Researcher: The target is a PIN domain-containing protein from Bacteroidales, with this sequence: MENNCVLLDTSFFIRLLNAEDPLHDNAMGYFRYFLQHDFVIKVSTIAIAEYCVKGEADDLPLKNMQIVPFNFDHALRAGKMIAEVYAEKKRRGASITPRAVVPNDTKMFAQADVELDINYYGTADVECKKVYELIKSAEGQLNFNFIDITIPYTQYFGLLDF

The starting minibinder is: SKFKILKRLIRKLEKVLKESKNPKEIKVLKRVIKKLKKVKDPNIIKEAAIDAAWETVLFPPAADVALEAVKQLQ

This is the structural model for those sequences.
């Protein structure tokens, strides 16, 4: 049987690796769930670059994760996605947003959408969730399910008693 | 066998413990290794390896050893 696959972003690892973080327990719960259900954990090179602004790659247990390089197909998809985000913001009358030609969140959604084996995208970032909702509203379908880790894993996966 | 994977996990964690200079990592590894050595039921070896990975997540050398064992037990 093929295993589920989750792409985790920088915000997930920041919560996971800081025991004092308010979302640490939520991140730890998802981490345990993924291991118990034989998930393949993937990490984008974009997320690694973001993490390394303040952290070190050696903080991450990367030897047992699959690294996803950002490639040409991801770039083409990311361009289309950001065009839809800007069009949807314009339809909603939104004010001018921070100037980012292709934000990292959109690039990583493009990776998750293009890579058909990626079933889930997991994040703790409220701004990332807002971008996802804009793309979803504009396009209607993405090839992955979105995990907002502020929702406990038992609620997200529909478990009553764990 | 699952017990061979468990014994290898314990041996590799003992190596990490011996080489560690981090008091917090040492404390966690001593506890984790002690728990793993008590495992006698092959049906719980996978969950014990998951617990080891979960307890060592803040210490990448130990976490990577435990995650390797989890992958082998899939």
């Amino acid at each position: 049987m093929e295993n589920n696959c989750v792409l985790l972003d920088t915000s997930f690892f920041i919560r996971l690796l800081n025991a004092e973080d308010p979302l640490h327990d939520n991140a730890m719960g998802y981490f345990r769930y993924f291991l118990q259900h034989d998930f393949v954990i993937k990490v984008s090179t974009i997320a690694i670059a973001e993490y390394c602004v303040k952290g070190e790659a050696d903080d991450l247990p990367l030897k047992n994760m699959q690294i996803v390089p950002f490639n040409f197909d991801h770039a083409l998809r990311a361009g289309k996605m950001i065009a839809e985000v800007y069009a949807e913001k314009k339809r909603r009358g939104a004010s001018i947003t921070p100037r980012a030609v292709v934000p990292n969140d959109t690039k990583m959604f493009a990776q998750a959408d293009v890579e058909l084996d990626i079933n889930y995208y997991g994040t703790a970032d409220v701004e990332c969730k807002k971008v996802y909702e804009l793309i979803k509203s504009a396009e209607g379908q993405l090839n992955f399910n979105f995990i907002d880790i502020t929702i406990p894993y038992t609620q997200y996966f529909g478990l009553l008693d764990f | 066998s699952k017990f061979k994977i468990l014994k290898r996990l314990i041996r590799k964690l003992e190596k990490v413990l011996k080489e560690s200079k981090n008091p917090k990592e040492i404390k966690v590894l001593k506890r984790v290794i002690k728990k793993l050595k008590k495992v006698k039921d092959p049906n719980i070896i996978k969950e014990a390896a998951i617990d080891a990975a979960w307890e060592t997540v803040l210490f990448p050398p130990a976490a990577d050893v435990a995650l390797e064992a989890v992958k082998q037990l899939q």

Modeller: All structures and outcomes here are computed predictions, and none is a laboratory measurement.

Researcher: What happens in the first trial, P60T+D64E+A66L?

Modeller: It ranks far lower than the start, with no reliable placement on the target. In the starting binder's fourth helix, Pro60 rests against target Asp58 and Asp59, while Asp64 meets target Pro61 and Lys63 and hydrogen-bonds to Asn64. Binder Ala66 makes no steady contact. No one mutation can be blamed.

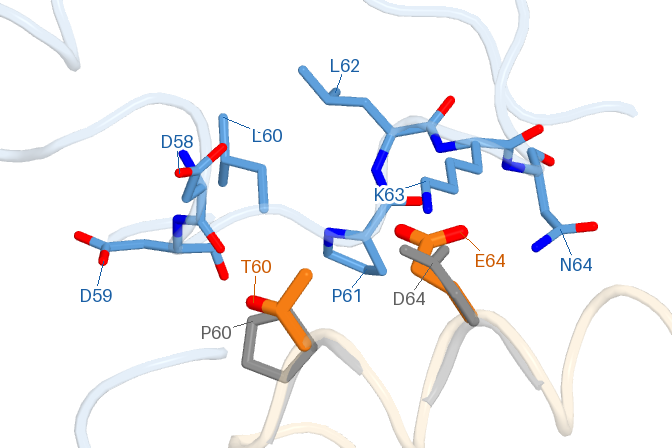
D64E and P60T laid onto the earlier pose near target Asp58 to Asn64, with old side chains gray, new ones orange and target residues blue. Here and below, any dashes link polar atoms that lie close in one sampled model; the text follows the consensus of the predictions, so the two can differ.

Researcher: And I50L+V70I?

Modeller: Predicted affinity is far lower, and the docking becomes uncertain. Binder Ile50, in the third helix, lies against target Leu35 and Gln36, and binder Val70 grazes that same leucine. Both swaps stay hydrophobic, so shape may matter here.

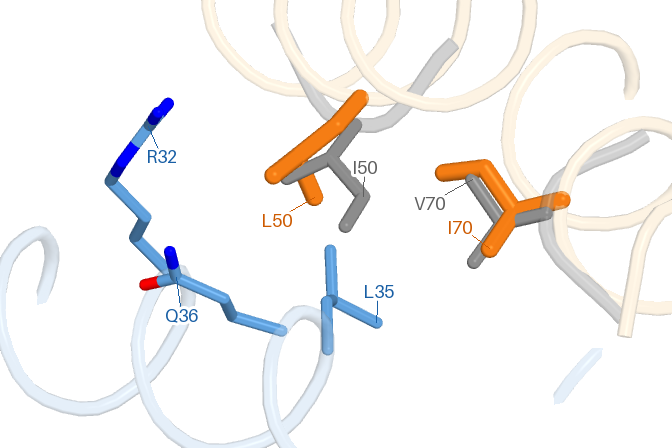
I50L and V70I beside target Arg32, Leu35 and Gln36.

Researcher: What about D51R+L58M+E68M?

Modeller: That is predicted to bind worse, in a different pose. Binder Asp51 loses its salt bridge to target Arg32, and the new arginine sits near a like charge, target Lys63. Binder residue 58 moves from target Leu17 to Arg32, Leu35 and Gln36, and residue 68 from target Asn64 to Ala19 and Glu20. The charge reversal plausibly contributes.

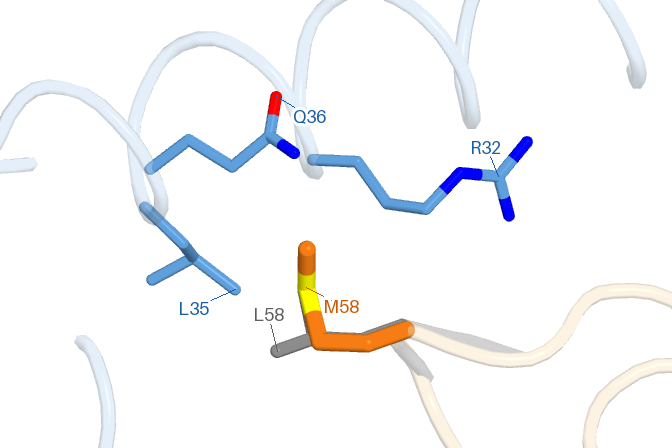
L58M by target Arg32, Leu35 and Gln36, with the old binder laid onto the new pose.

Researcher: How does D64E+K71Q+Q74R fare?

Modeller: It ranks higher and becomes the incumbent. Binder Lys71 only brushed target Asn64, whereas Gln71 nestles against it and hydrogen-bonds to its backbone. At the binder's tip, Arg74 keeps the contact with target Asp38 and adds a hydrogen bond to the Phe39 backbone. Binder Glu64 retains only target Lys63, so I suspect the new bonds supply the gain, though neither is isolated.

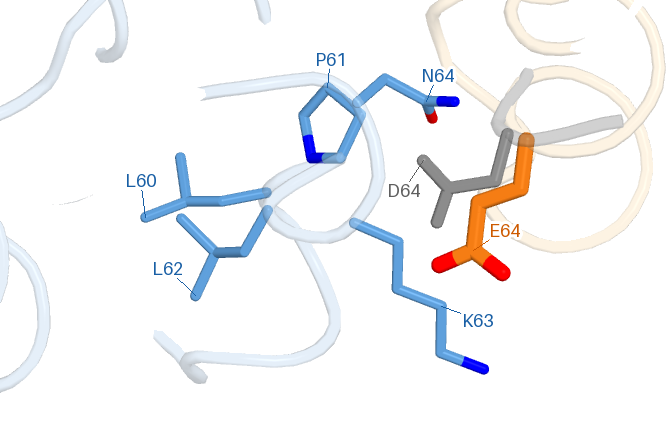
D64E alongside target Pro61, Lys63 and Asn64.

Researcher: With those three carried forward, what does E64Y+R74K do?

Modeller: The design ranks far lower, without a dependable pose. A bulky ring replaces the binder's acid beside target Lys63. Lysine keeps the charge at binder position 74 but has less reach and fewer hydrogen-bond donors for the target's Phe39 backbone. Either could hurt.

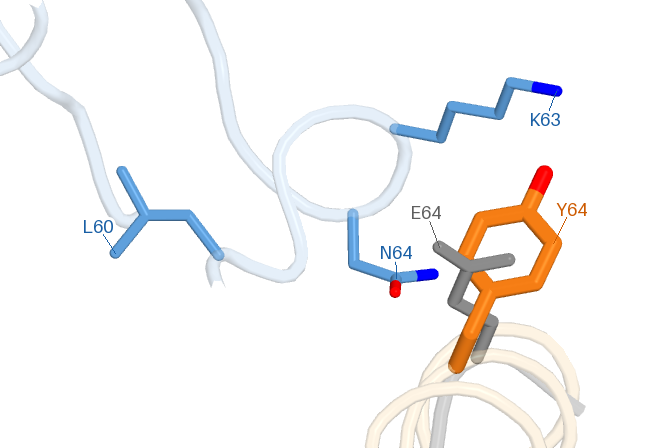
E64Y near target Leu60, Lys63 and Asn64.

Researcher: And P60F alone?

Modeller: Predicted affinity is far lower, and no clear binding mode remains. Binder Pro60 sits against target Asp59 at the start of the fourth helix. A large aromatic ring probably fits poorly at this acidic spot.

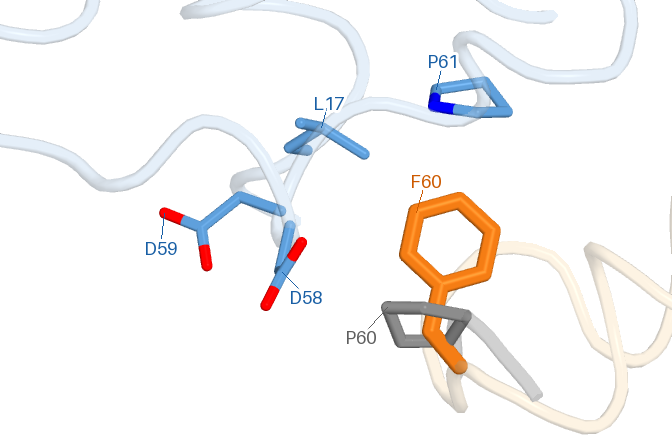
P60F among target Leu17, Asp58, Asp59 and Pro61.

Researcher: What comes of D51Y+E68D?

Modeller: It is predicted to bind far worse. Binder Tyr51 finds no lasting partner where aspartate paired with target Arg32. Binder residue 68 only skims target Asn64 either way, so the lost salt bridge is the likelier cause.

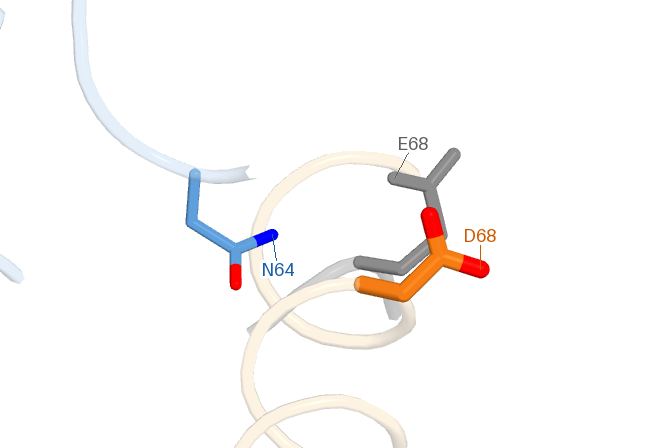
E68D next to target Asn64.

Researcher: How about E68S+V70I?

Modeller: This pair ranks far lower, with its position unresolved. Binder Glu68 and Val70 only graze target Asn64 and Leu35, respectively, so the contacts explain little. V70I appears in both this loss and an earlier one, but never alone.

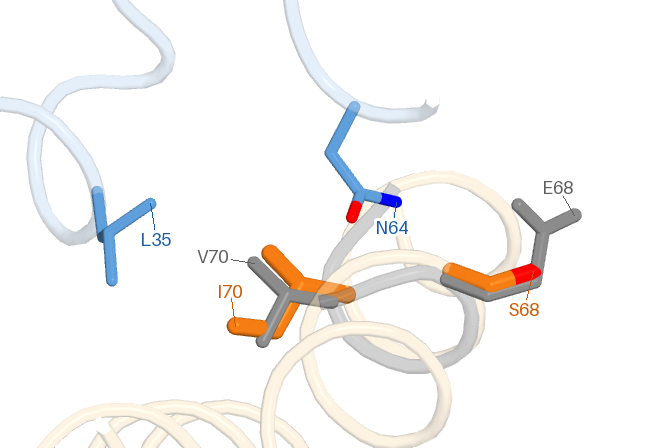
E68S and V70I laid onto the earlier pose, with target Leu35 and Asn64.

Researcher: What about L58Y+E64H+L67E?

Modeller: Predicted affinity is far lower, and no convincing complex forms. Binder Leu67 sits among target Phe31, Leu35, Pro61 and Asn64, a mostly nonpolar site where burying a charge should be costly. The trial also alters the binder's contacts with target Leu17 and Lys63, so that explanation is tentative.

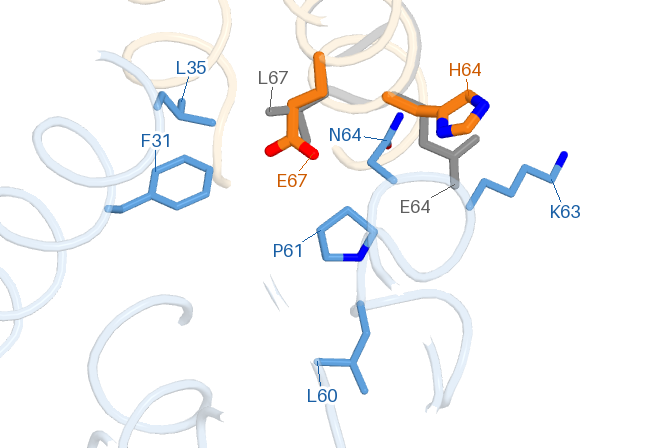
L67E and E64H laid onto the earlier pose, near target Phe31, Leu35, Pro61 and Lys63.

Researcher: And W54F+E64V+L67F?

Modeller: It ranks far lower and has no trustworthy pose. Binder Trp54 lies against target Met28 and Arg32, with a hydrogen bond to the Met28 backbone that phenylalanine cannot make. Binder Val64 drops the charge near target Lys63, and Phe67 may crowd the leucine's site. Their effects cannot be separated.

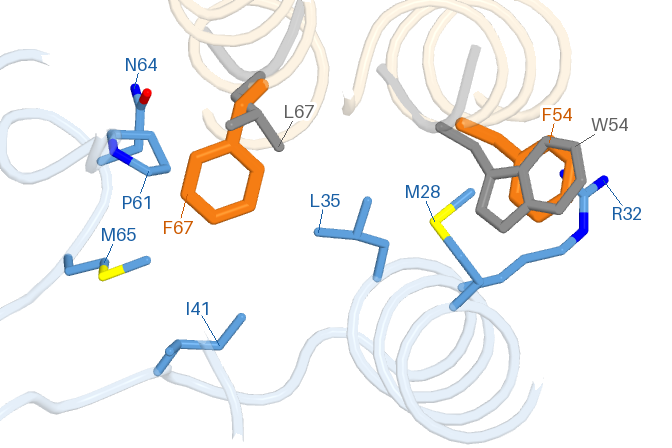
L67F and W54F with target Met28, Arg32, Leu35 and Pro61.

Researcher: What does E47R do?

Modeller: It is predicted to bind worse. Binder Glu47 forms a salt bridge with target Arg32 and a hydrogen bond with Gln36. With arginine, the pose shifts and the side chain pairs with target Asp58 instead. Repulsion from target Arg32 probably disfavors the original arrangement.

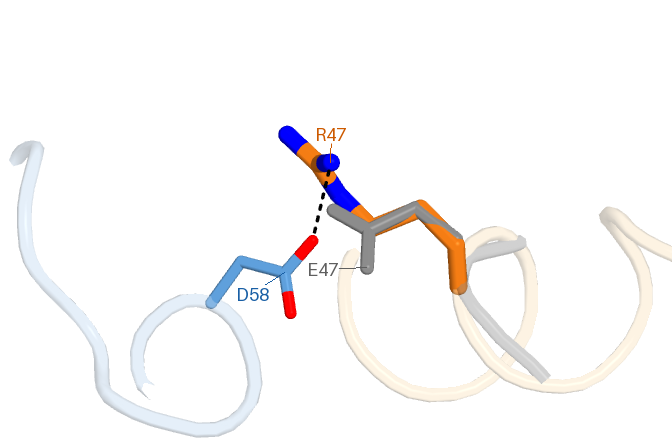
E47R by target Asp58, with the old binder laid onto the new pose.

Researcher: How does D51S+Q71K turn out?

Modeller: Far lower in rank, with the docking in doubt. Serine removes the binder's charge pairing at position 51 with target Arg32, and lysine replaces the glutamine bonded to target Asn64. The starting design docks with Lys71, which makes me suspect the serine more.

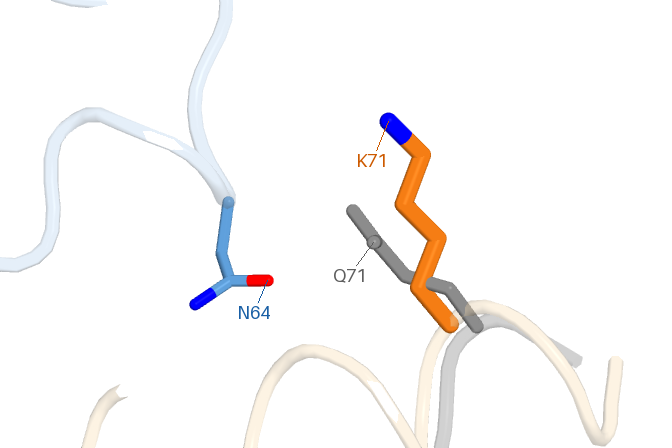
Q71K beside target Asn64.

Researcher: And E47I+Q71H?

Modeller: Predicted affinity is far lower. Binder Ile47 makes no steady contact, giving up the links to target Arg32 and Gln36. Binder His71 just brushes target Asn64, without the backbone hydrogen bond. Polar anchors are thus lost on both helices.

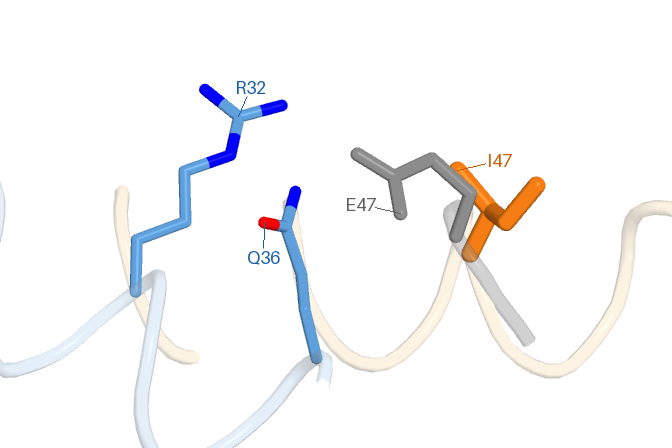
E47I with target Arg32 and Gln36.

Researcher: What about A53V+E64M?

Modeller: The variant ranks far lower, and its placement is unreliable. Binder Ala53 lightly touches target Phe31 and Leu35, where a branched side chain may lack room. Methionine also removes the binder's acid near target Lys63, so the cause stays open.

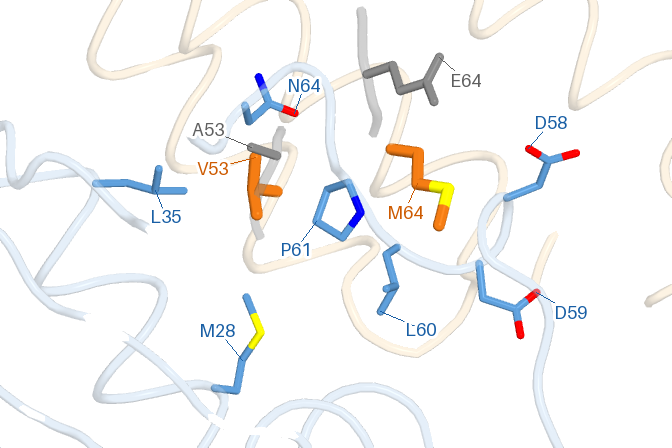
E64M and A53V near target Met28, Leu35, Pro61 and Asn64.

Researcher: And L67F+Q71F?

Modeller: It is predicted to bind far worse, with no settled pose. The ring at binder position 67 may be too bulky between target Phe31, Leu35 and Pro61, while the one at 71 cannot hydrogen-bond to the target's Asn64 backbone.

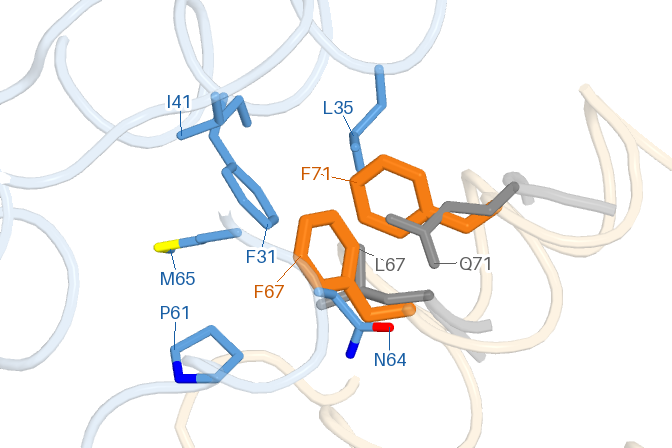
L67F and Q71F among target Phe31, Leu35, Pro61 and Asn64.

Researcher: What happens with P60T+E64D?

Modeller: Predicted affinity is higher, making this the incumbent. Binder Pro60 touched target Asp59, but Thr60 touches both Asp58 and Asp59 and hydrogen-bonds to their backbone, as proline cannot. Binder Asp64, the starting residue again, keeps target Lys63 and regains Pro61 and a backbone hydrogen bond with Asn64. Either or both may help. P60T and D64E have now each appeared in an improvement, which casts suspicion on A66L in the first trial, although the combination could be responsible.

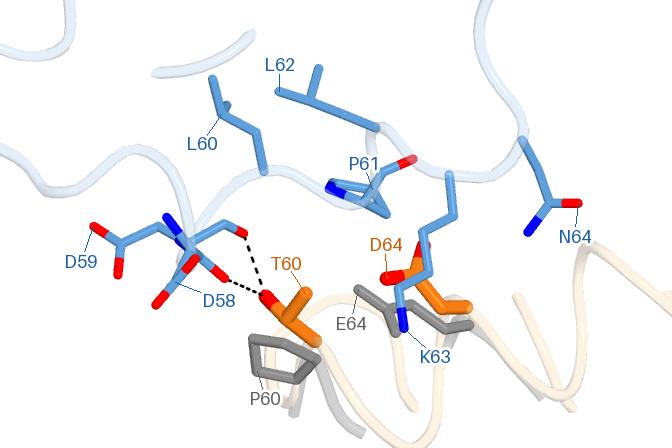
E64D and P60T along target Asp58 to Asn64.

Researcher: Building on that, what does A63I give?

Modeller: It ranks about the same, so the incumbent stays. Binder Ala63 only skims target Pro61, while isoleucine presses against both Pro61 and Phe31. Binder Leu67 loses its own contact with that phenylalanine, so the gain seems to be offset.

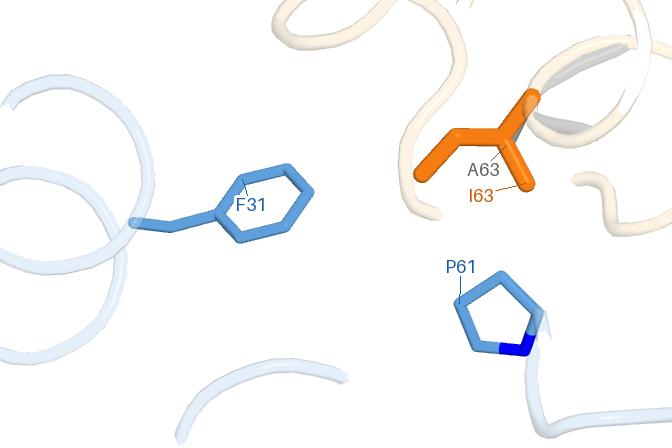
A63I beside target Phe31 and Pro61.

Researcher: And A63I+L67I?

Modeller: That ranks lower. Binder Ile63 again meets target Phe31 and Pro61, but Ile67 holds only target Phe31 and Asn64, losing Leu35 and Pro61. Binder Ile50 gains a contact with target Arg32, apparently too little to compensate. Since A63I alone is neutral, L67I is the likely cause, with branching near the backbone suiting this site less well.

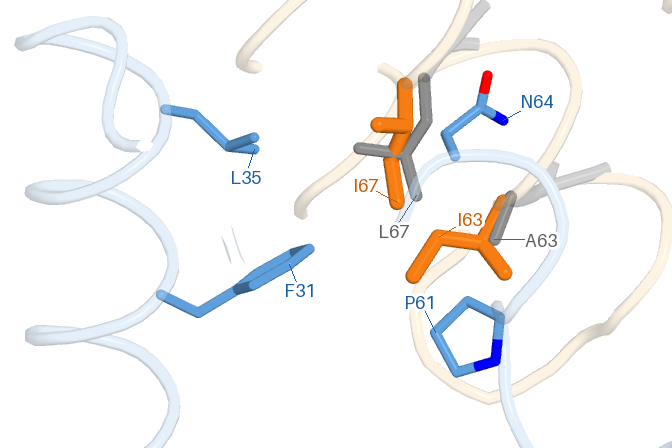
L67I and A63I with target Phe31, Leu35, Pro61 and Asn64.

Researcher: What about W54M?

Modeller: It is predicted to bind better and becomes the incumbent. Binder Met54 gives up tryptophan's hydrogen bond to the target's Met28 backbone, but keeps the contacts with Met28 and Arg32 and adds Phe31. Binder Val70 now settles against target Leu35, while binder Val57 loses Phe31. A flexible hydrophobic chain seems to fit this surface better than the rigid ring.

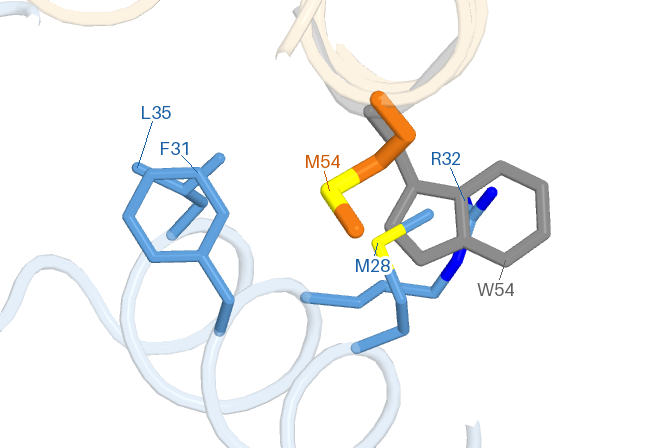
W54M against target Met28, Phe31, Arg32 and Leu35.

Researcher: Which design is best overall?

Modeller: The current incumbent, which carries W54M+P60T+K71Q+Q74R relative to the start. It ranks far higher than the starting design, and its predicted interface is confident. Its sequence is: SKFKILKRLIRKLEKVLKESKNPKEIKVLKRVIKKLKKVKDPNIIKEAAIDAAMETVLFTPAADVALEAVQQLR

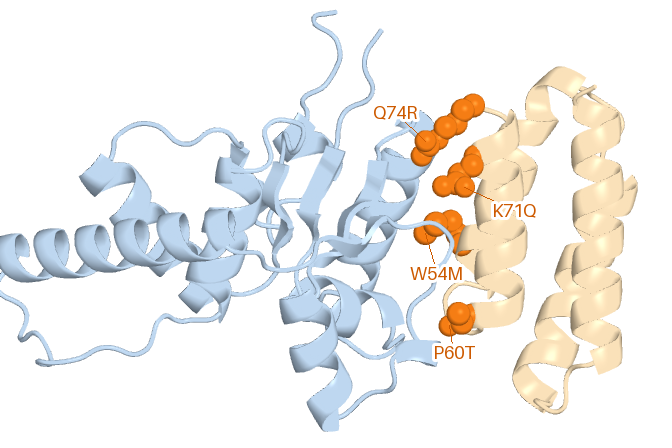
The final complex, with the target pale blue, the binder pale orange and side chains that differ from the start as orange spheres.

Researcher: So what does this target want from a binder?

Modeller: The predictions favor a close-fitting hydrophobic center with polar anchors around it. Binder Ile50, Met54, Leu67 and Val70 cover the target's Met28, Phe31 and Leu35 patch, and binder Val57 and Leu58 extend it to target Leu16 and Leu17. Methionine is preferred over tryptophan at 54, and leucine over isoleucine at 67.

Acids at binder positions 47 and 51 pair with target Arg32, and every variant replacing either ranks lower. Binder Lys46 pairs with target Asp38. The target's loops offer backbone hydrogen bonds: Asp58 and Asp59 to binder Thr60, Asn64 to binder Asp64, Glu68 and Gln71, and Phe39 to binder Arg74.

The predictions disfavor positive charge facing target Arg32 and an aromatic ring at binder position 60. Less certainly, since these mutations come only in combinations, they disfavor a ring or an acid at binder position 67, a nonacidic residue at 64 and isoleucine at 70.